# Fitting a nanobody to a HigA antidote protein

The site on this HigA-family addiction module antidote protein, from an Alphaproteobacteria bacterium, posed a problem of mixed chemistry. Its largely helical surface interspersed greasy side chains with charges, hydroxyls and backbone groups. A binder had to cover the former without stranding the latter, which lose their hydrogen bonds to water when buried.

Target sequence: MAINRKDLDAGVVDFAGLVSGEKIAPIHPGEILGEMIRSRNITPYRVAKDTKMPLTRLTAILGGSRAITADTSIRLGKYFGQGPAFWLNLQAAYGIRKALADEDAFQGIEPLVESG

Starting nanobody (VHH): EVQLQASGGGFVQPGGSLRLSCAASGSTSSIYAVGWFRQAPGKEREFVSAIIFGRRDFSYYADSVKGRFTISRDNSKNTVYLQMNSLRAEDTATYYCAPDSEMDDPDDFKYWGQGTQVTVSS

Predicted structure:
Amino acid sequence: MAINRKDLDAGVVDFAGLVSGEKIAPIHPGEILGEMIRSRNITPYRVAKDTKMPLTRLTAILGGSRAITADTSIRLGKYFGQGPAFWLNLQAAYGIRKALADEDAFQGIEPLVESG
Amino acid sequence: EVQLQASGGGFVQPGGSLRLSCAASGSTSSIYAVGWFRQAPGKEREFVSAIIFGRRDFSYYADSVKGRFTISRDNSKNTVYLQMNSLRAEDTATYYCAPDSEMDDPDDFKYWGQGTQVTVSS
Repeated sequence: MAINRKDLDAGVVDFAGLVSGEKIAPIHPGEILGEMIRSRNITPYRVAKDTKMPLTRLTAILGGSRAITADTSIRLGKYFGQGPAFWLNLQAAYGIRKALADEDAFQGIEPLVESG
Repeated sequence: EVQLQASGGGFVQPGGSLRLSCAASGSTSSIYAVGWFRQAPGKEREFVSAIIFGRRDFSYYADSVKGRFTISRDNSKNTVYLQMNSLRAEDTATYYCAPDSEMDDPDDFKYWGQGTQVTVSS
């Protein structure tokens, strides 16, 4: 297991941290998806129909109350030409950033020490 | 179970304005969006506008109403509004509002209520 792969991911996480000395609330990938749909001049109804998913699934994601699953990520990725993991990766990043906003929840967890 | 009731229709001259209301009653915890639809006599029901509830609401419009209609909601009430400006004769229709759970199939609109009549005439 290469620690350097996590350093590459940490570089991405650094961009998700603090911007101006105040924390910026993490943006649910549904907000990003909503802006993309609007910028393409289409509606959630057309997206749900064309991707063959229930409209309520899509609207809940757009509103930020439902996570993007692998199934949804594959459908959206095919529809918008972004590859199957694009939206799932945004969801995962959002989940980590949101969880880390509670700085006290993970206090005291130490890395594993393998020396006796 | 949720019930949505549209109101606020009326008679207006071309170029005039009206504001429609869509009031919710019952359980709204599973509603993430409200849509407005309209139906003129002898025509099929057509999409007008929708609002997706979230940290920032997203609004969507049919091409025929973009720039003239604005959808919004009152955060202190379970009410969605459709502000209709620059009304035209072709906007004459019965207007209905529906939750996202009732929008997947236009034939599922049996729970949409009676609608509200908008008549634009000179």

All structures and binding effects here were computed, not measured. Residues are numbered sequentially along each chain, not by an antibody scheme, and mutations always refer to the binder.

## Trial 1

F58Q replaced a CDR2 ring that lay against target Glu31, Gly34, Glu35 and Arg38, while F109Y changed a CDR3 residue with no lasting target contact. Under these mutations, the interface was predicted to become stronger, and both were carried forward.

Gln58 hydrogen-bonded to target Arg38 and the Leu62 backbone, although binder Tyr60 lost its bond to the target Gly34 backbone. An amide plausibly suited this polar patch better than a phenyl ring. Tyr109 stayed off the target, but an indirect contribution could not be excluded.

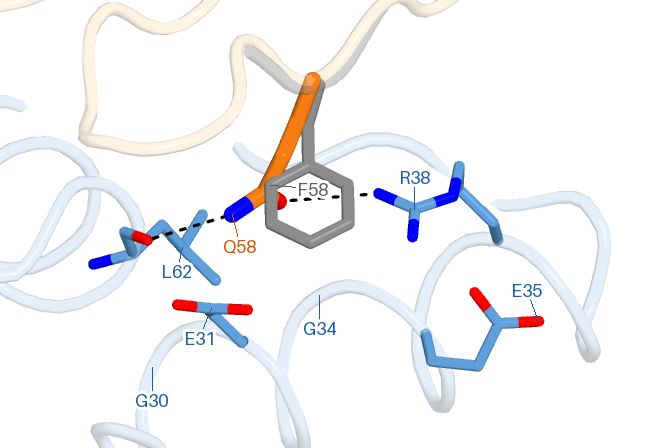
F58Q is shown near target Arg38 and Leu62, with the old side chain gray, the new one orange and target residues blue. Each close-up shows one of several predicted models, with close polar atoms joined by dashes; a bond that most other predictions lack is treated as absent in the text.

## Trial 2

Q58Y removed that amide, and D104M replaced a CDR3 aspartate that touched target Leu55 and hydrogen-bonded to its backbone. Our calculations indicated that the pair disfavored complex formation.

Tyr58 merely rested on target Arg38, and Met104 on target Pro54 and Leu55. Binder Tyr60 gained a bond to Arg38 but left target Ile37. Nonpolar contact apparently did not repay the lost hydrogen bonds.

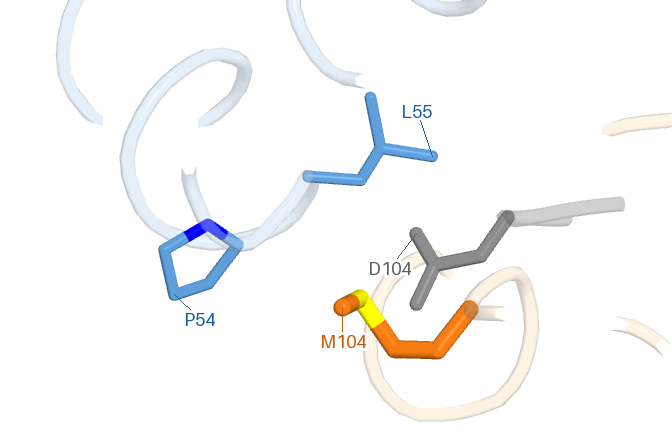
D104M is shown beside target Pro54 and Leu55.

## Trial 3

Y32E altered a CDR1 tyrosine lying on target Thr59 and Ala60, and R55I replaced the CDR2 arginine paired with target Glu31. Against the running best, the prediction came out worse.

Glu32 kept Ala60 and hydrogen-bonded to target Ser65 but left Thr59. Ile55 found no stable partner, and binder Asp100 slipped off target Leu55. Losing the salt bridge or the ring could have explained the decline.

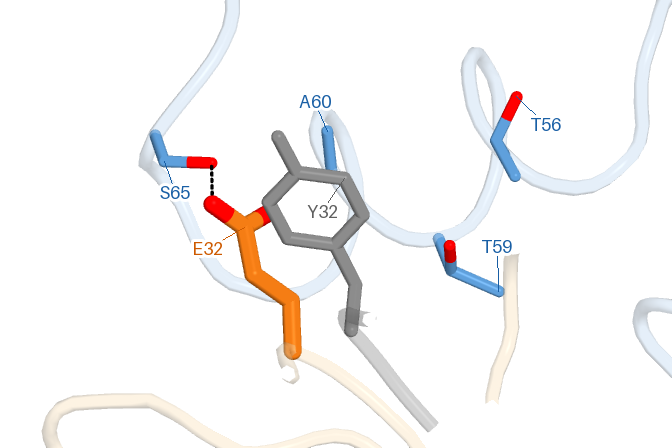
Y32E is shown with target Thr56, Thr59, Ala60 and Ser65.

## Trial 4

I52N changed a CDR2 residue nestled against target Thr59 and Leu62, and M103D a CDR3 residue touching target Leu55. With both, the binder was predicted to hold the target far less firmly.

The complex could not be modelled reliably. Both mutations put polar groups against hydrophobic surface, a likely cost that could not be divided between them.

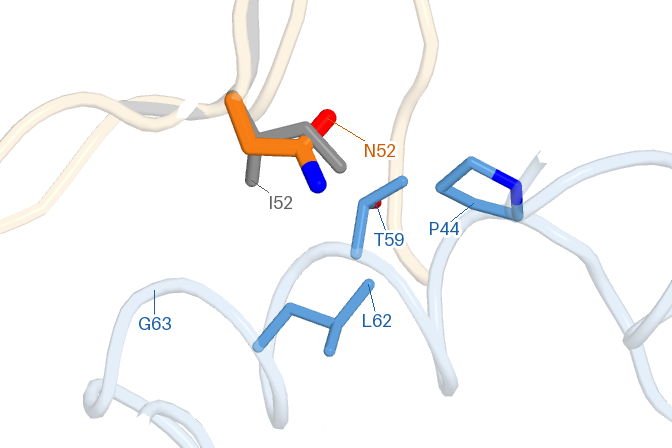
I52N is overlaid on the earlier design's pose, near target Pro44, Thr59, Leu62 and Gly63.

## Trial 5

G54T enlarged a CDR2 glycine that grazed target Gly63. D100G stripped a CDR3 side chain that contacted target Leu55, Thr56 and Thr59 and hydrogen-bonded to Thr59. Under these mutations, the modelled interface became much weaker.

No trustworthy binding geometry emerged. Glycine could not supply the aspartate's side-chain interactions, and threonine may have strained CDR2.

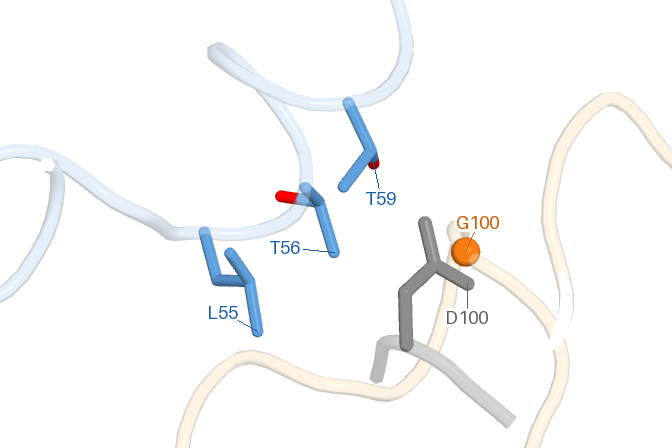
D100G is shown with target Leu55, Thr56 and Thr59.

## Trial 6

Y32F removed the hydroxyl from the ring on target Thr59 and Ala60, while Q58Y again replaced the amide bonded to target Arg38 and Leu62. Our calculations indicated that this combination disfavored the complex.

Phe32 kept its contacts and added target Ser65. Binder Phe37 reached target Tyr45, and binder Tyr60 bonded to Arg38. Tyr58 again lacked glutamine's hydrogen bonds, making it the likelier liability, though it was never tested alone.

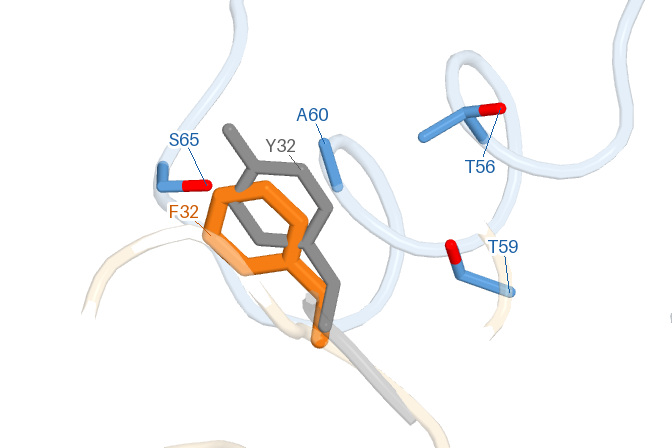
Y32F is shown with target Thr56, Thr59, Ala60 and Ser65.

## Trial 7

F53T changed a CDR2 residue at the fringe of target Gly63, and D100R reversed the charge beside target Leu55, Thr56 and Thr59. The variant was predicted to be far worse than the running best.

Its placement on the target was uncertain. Arginine may have been too long for the aspartate's niche, or Phe53 may have supported its own loop.

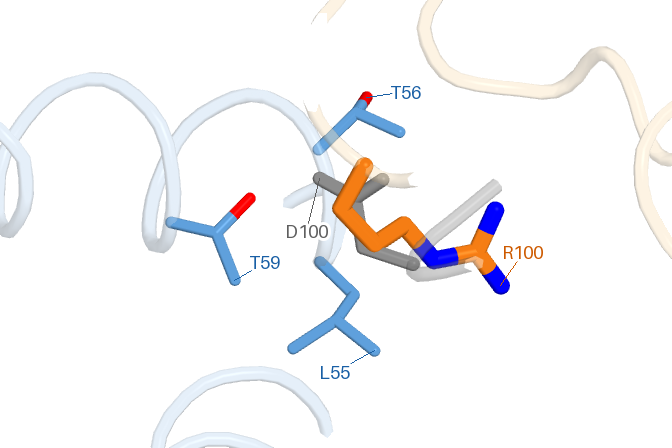
D100R is shown with target Leu55, Thr56 and Thr59.

## Trial 8

Y32H changed the ring on target Thr59 and Ala60, and S59L replaced a CDR2 serine that only brushed target Arg38. With these mutations, the binder was expected to hold the target more firmly, and both joined the running best.

His32 touched the same residues as tyrosine had, and binder Leu59 remained peripheral. The contacts did not explain the gain.

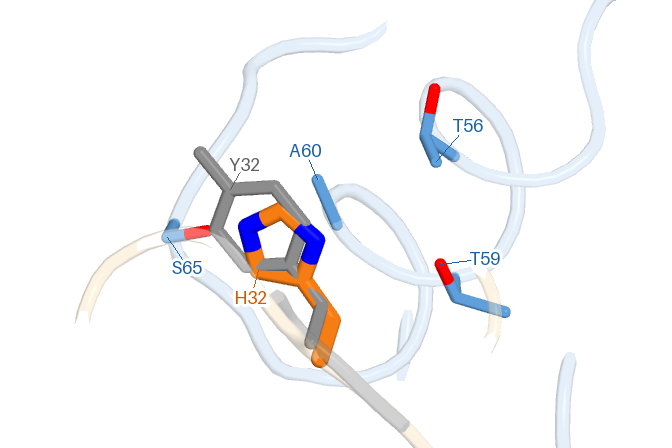
Y32H is shown with target Thr56, Thr59, Ala60 and Ser65.

## Trial 9

G54P replaced the glycine skirting target Gly63, and P106T a CDR3 proline resting on target Tyr45. Under this pair, the interface was predicted to weaken greatly.

Pro54 stayed marginal, and Thr106 lost Tyr45. Binder Arg55 gained contacts with target His28 and Gly64 and a backbone-to-backbone bond with Gly63. That shift suggested proline had reshaped CDR2, perhaps unfavorably, but either mutation could have contributed.

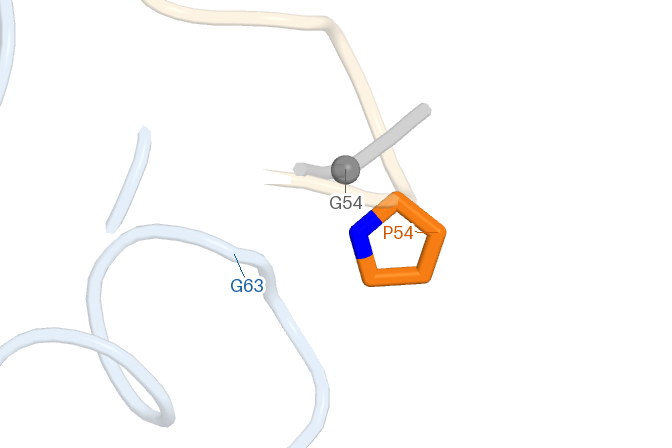
G54P is shown beside target Gly63.

## Trial 10

I52F enlarged the residue seated against target Pro44, Thr59 and Leu62, while D100N neutralized the aspartate bonded to Thr59. Our calculations indicated that together they strongly disfavored complex formation.

No dependable pose was found. The ring may have overfilled its space, or asparagine, despite its similar size, may have been a poorer hydrogen-bond acceptor.

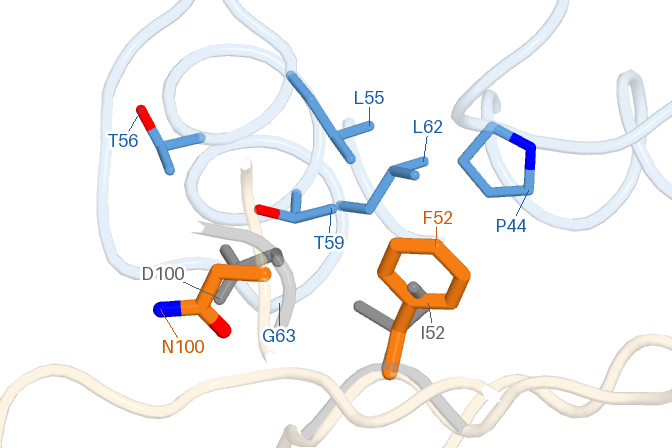
I52F and D100N are overlaid on the earlier design's pose, near target Pro44, Leu55, Thr56, Thr59 and Leu62.

## Trial 11

A33T in CDR1 and D100V in CDR3 both changed residues touching target Thr59. Compared with the running best, the computed result was far worse.

The binding mode was again unresolved. Valine offered no side-chain hydrogen bond, and two branched residues may have crowded Thr59. Every Asp100 replacement so far had fared badly, though always alongside another mutation.

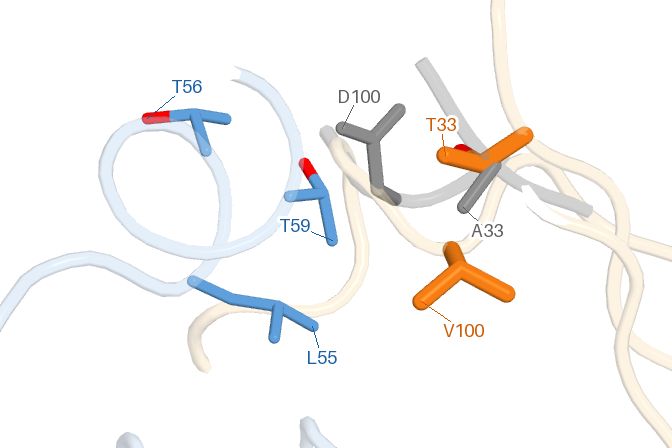
D100V and A33T are shown with target Leu55, Thr56 and Thr59.

## Trial 12

R56G removed a CDR2 arginine at the edge of target Glu31. Q58R replaced the glutamine, by now bonded to the backbones of target Gly30 and Leu62. With both, the binder was predicted to grip much less firmly.

The model gave no credible arrangement. Arg58 may have been too long or repelled by target Arg38, and Gly56 may have loosened the loop.

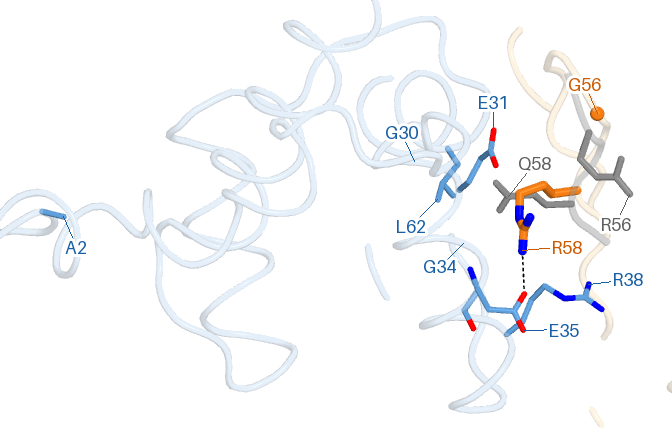
Q58R and R56G are shown near target Gly30, Glu31, Arg38 and Leu62.

## Trial 13

H32Y restored tyrosine over target Thr59 and Ala60, and Q58W replaced the amide bonded to the target Gly30 and Leu62 backbones. Under these mutations, the predicted interface became far weaker.

Tyr32 made the same contacts as histidine. Trp58 spread across target Glu31, Gly34, Glu35, Arg38 and Leu62, keeping the Leu62 bond but not the one to Gly30. Covering charged groups with a bulky ring was probably costly, although the reversion may have contributed.

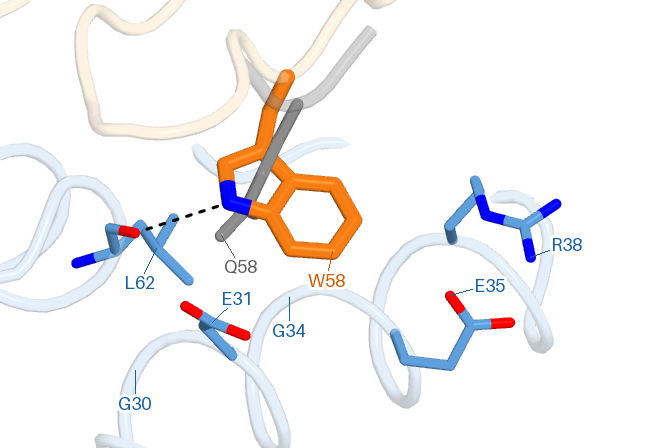
Q58W is shown with target Gly30, Glu31, Gly34, Glu35, Arg38 and Leu62.

## Trial 14

P106Y replaced the proline on target Tyr45, and D107G a CDR3 neighbor with no persistent target contact. Our calculations indicated that the pair favored complex formation, and both were carried forward.

Neither new residue engaged the target steadily. Instead, Tyr45 gained a hydrogen bond from the binder's Gly35 backbone and contacts with binder Ala50 and Met103, while binder Asp104 lost its bond to target Leu55. CDR3 may have rearranged to let Tyr45 settle deeper. Thr106 had also released Tyr45, so vacating that contact was probably not enough.

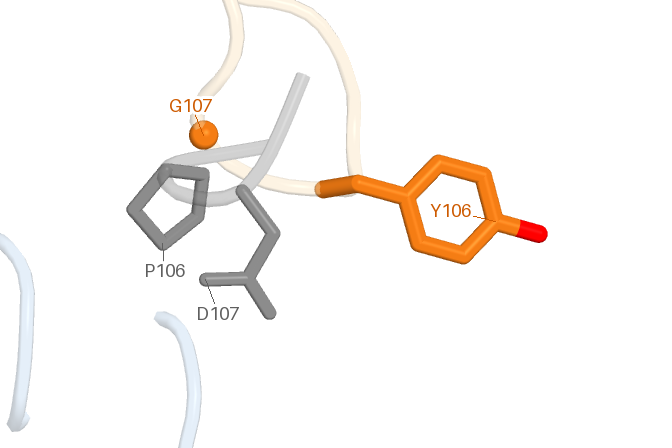
P106Y and D107G are shown with the old binder overlaid on the new pose and no target residue close enough to draw.

## Trial 15

Q58K replaced the glutamine bonded to target Arg38 and the Gly30 and Leu62 backbones, and L59F enlarged a residue just reaching Arg38. The prediction fell far below the running best.

Lys58 touched target Glu31 and Gly34, kept the Leu62 bond and formed a salt bridge with Glu31, while binder Arg55 lost its own. Phe59 stayed peripheral. Lysine seemed merely to take over an existing ion pair while sacrificing the Gly30 and Arg38 bonds.

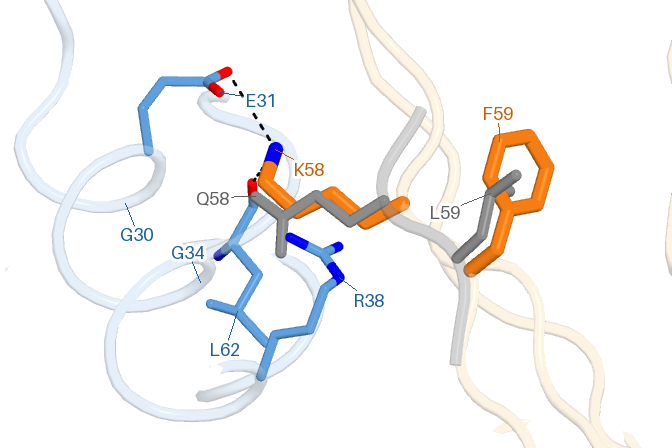
Q58K and L59F are shown near target Gly30, Glu31, Gly34, Arg38 and Leu62.

## Trial 16

G35E added a side chain to the CDR1 glycine whose backbone bonded to target Tyr45, and L59Y changed the leucine bordering target Arg38. With these mutations, the binder was computed to hold the target far less firmly.

Binder Glu35 touched target Leu55 instead, and Tyr59 made no lasting contact. Binder Phe37 and Ala50 lost Tyr45, and binder Asp63 lost its bond to target Asn41. Glutamate likely intruded on the space Tyr45 had occupied.

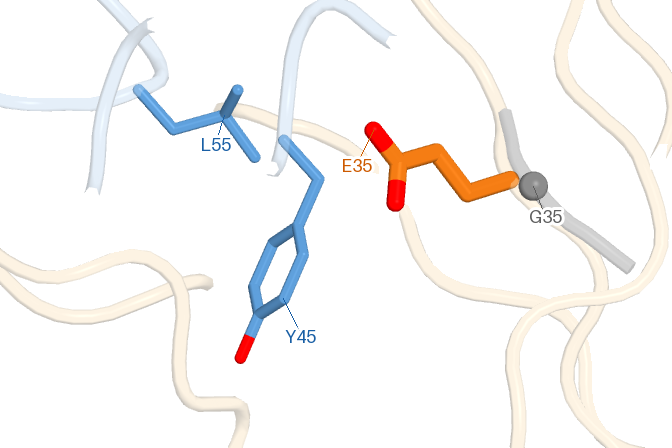
G35E is shown with target Tyr45 and Leu55.

## What this target wants from a binder

The best design came from trial 14 and carried Y32H, F58Q, S59L, P106Y, D107G and F109Y. It was predicted to be far better than the start, with a confidently modelled interface.

Final sequence: EVQLQASGGGFVQPGGSLRLSCAASGSTSSIHAVGWFRQAPGKEREFVSAIIFGRRDQLYYADSVKGRFTISRDNSKNTVYLQMNSLRAEDTATYYCAPDSEMDDYGDYKYWGQGTQVTVSS

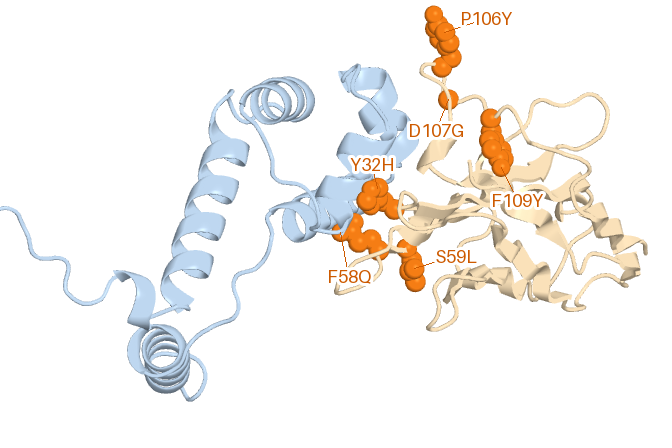
The final complex is shown with the target pale blue, the binder pale orange and side chains differing from the start as orange spheres.

The predictions favored room for target Tyr45, with binder Gly35 left bare and Phe37, Phe47, Ala50 and Met103 supplying a nonpolar lining. Around target Thr59, they favored a ring at binder position 32, best seen with histidine, plus small Ala33, aliphatic Ile52 and hydrogen-bonding Asp100.

At the polar patch, they favored a neutral amide at binder position 58, bonding to target Gly30, Arg38 and Leu62, with binder Arg55 paired to target Glu31. In the framework, Tyr60 covered target Ile37, Arg38 and Pro44, while Asp63 and Lys66 bonded to target Asn41.

The predictions disfavored variants with aromatic or positive residues at binder position 58, glutamate at 35, or replacements of Ile52, Gly54 or Asp100. Because mutations always came in pairs, each single-position preference remained an inference.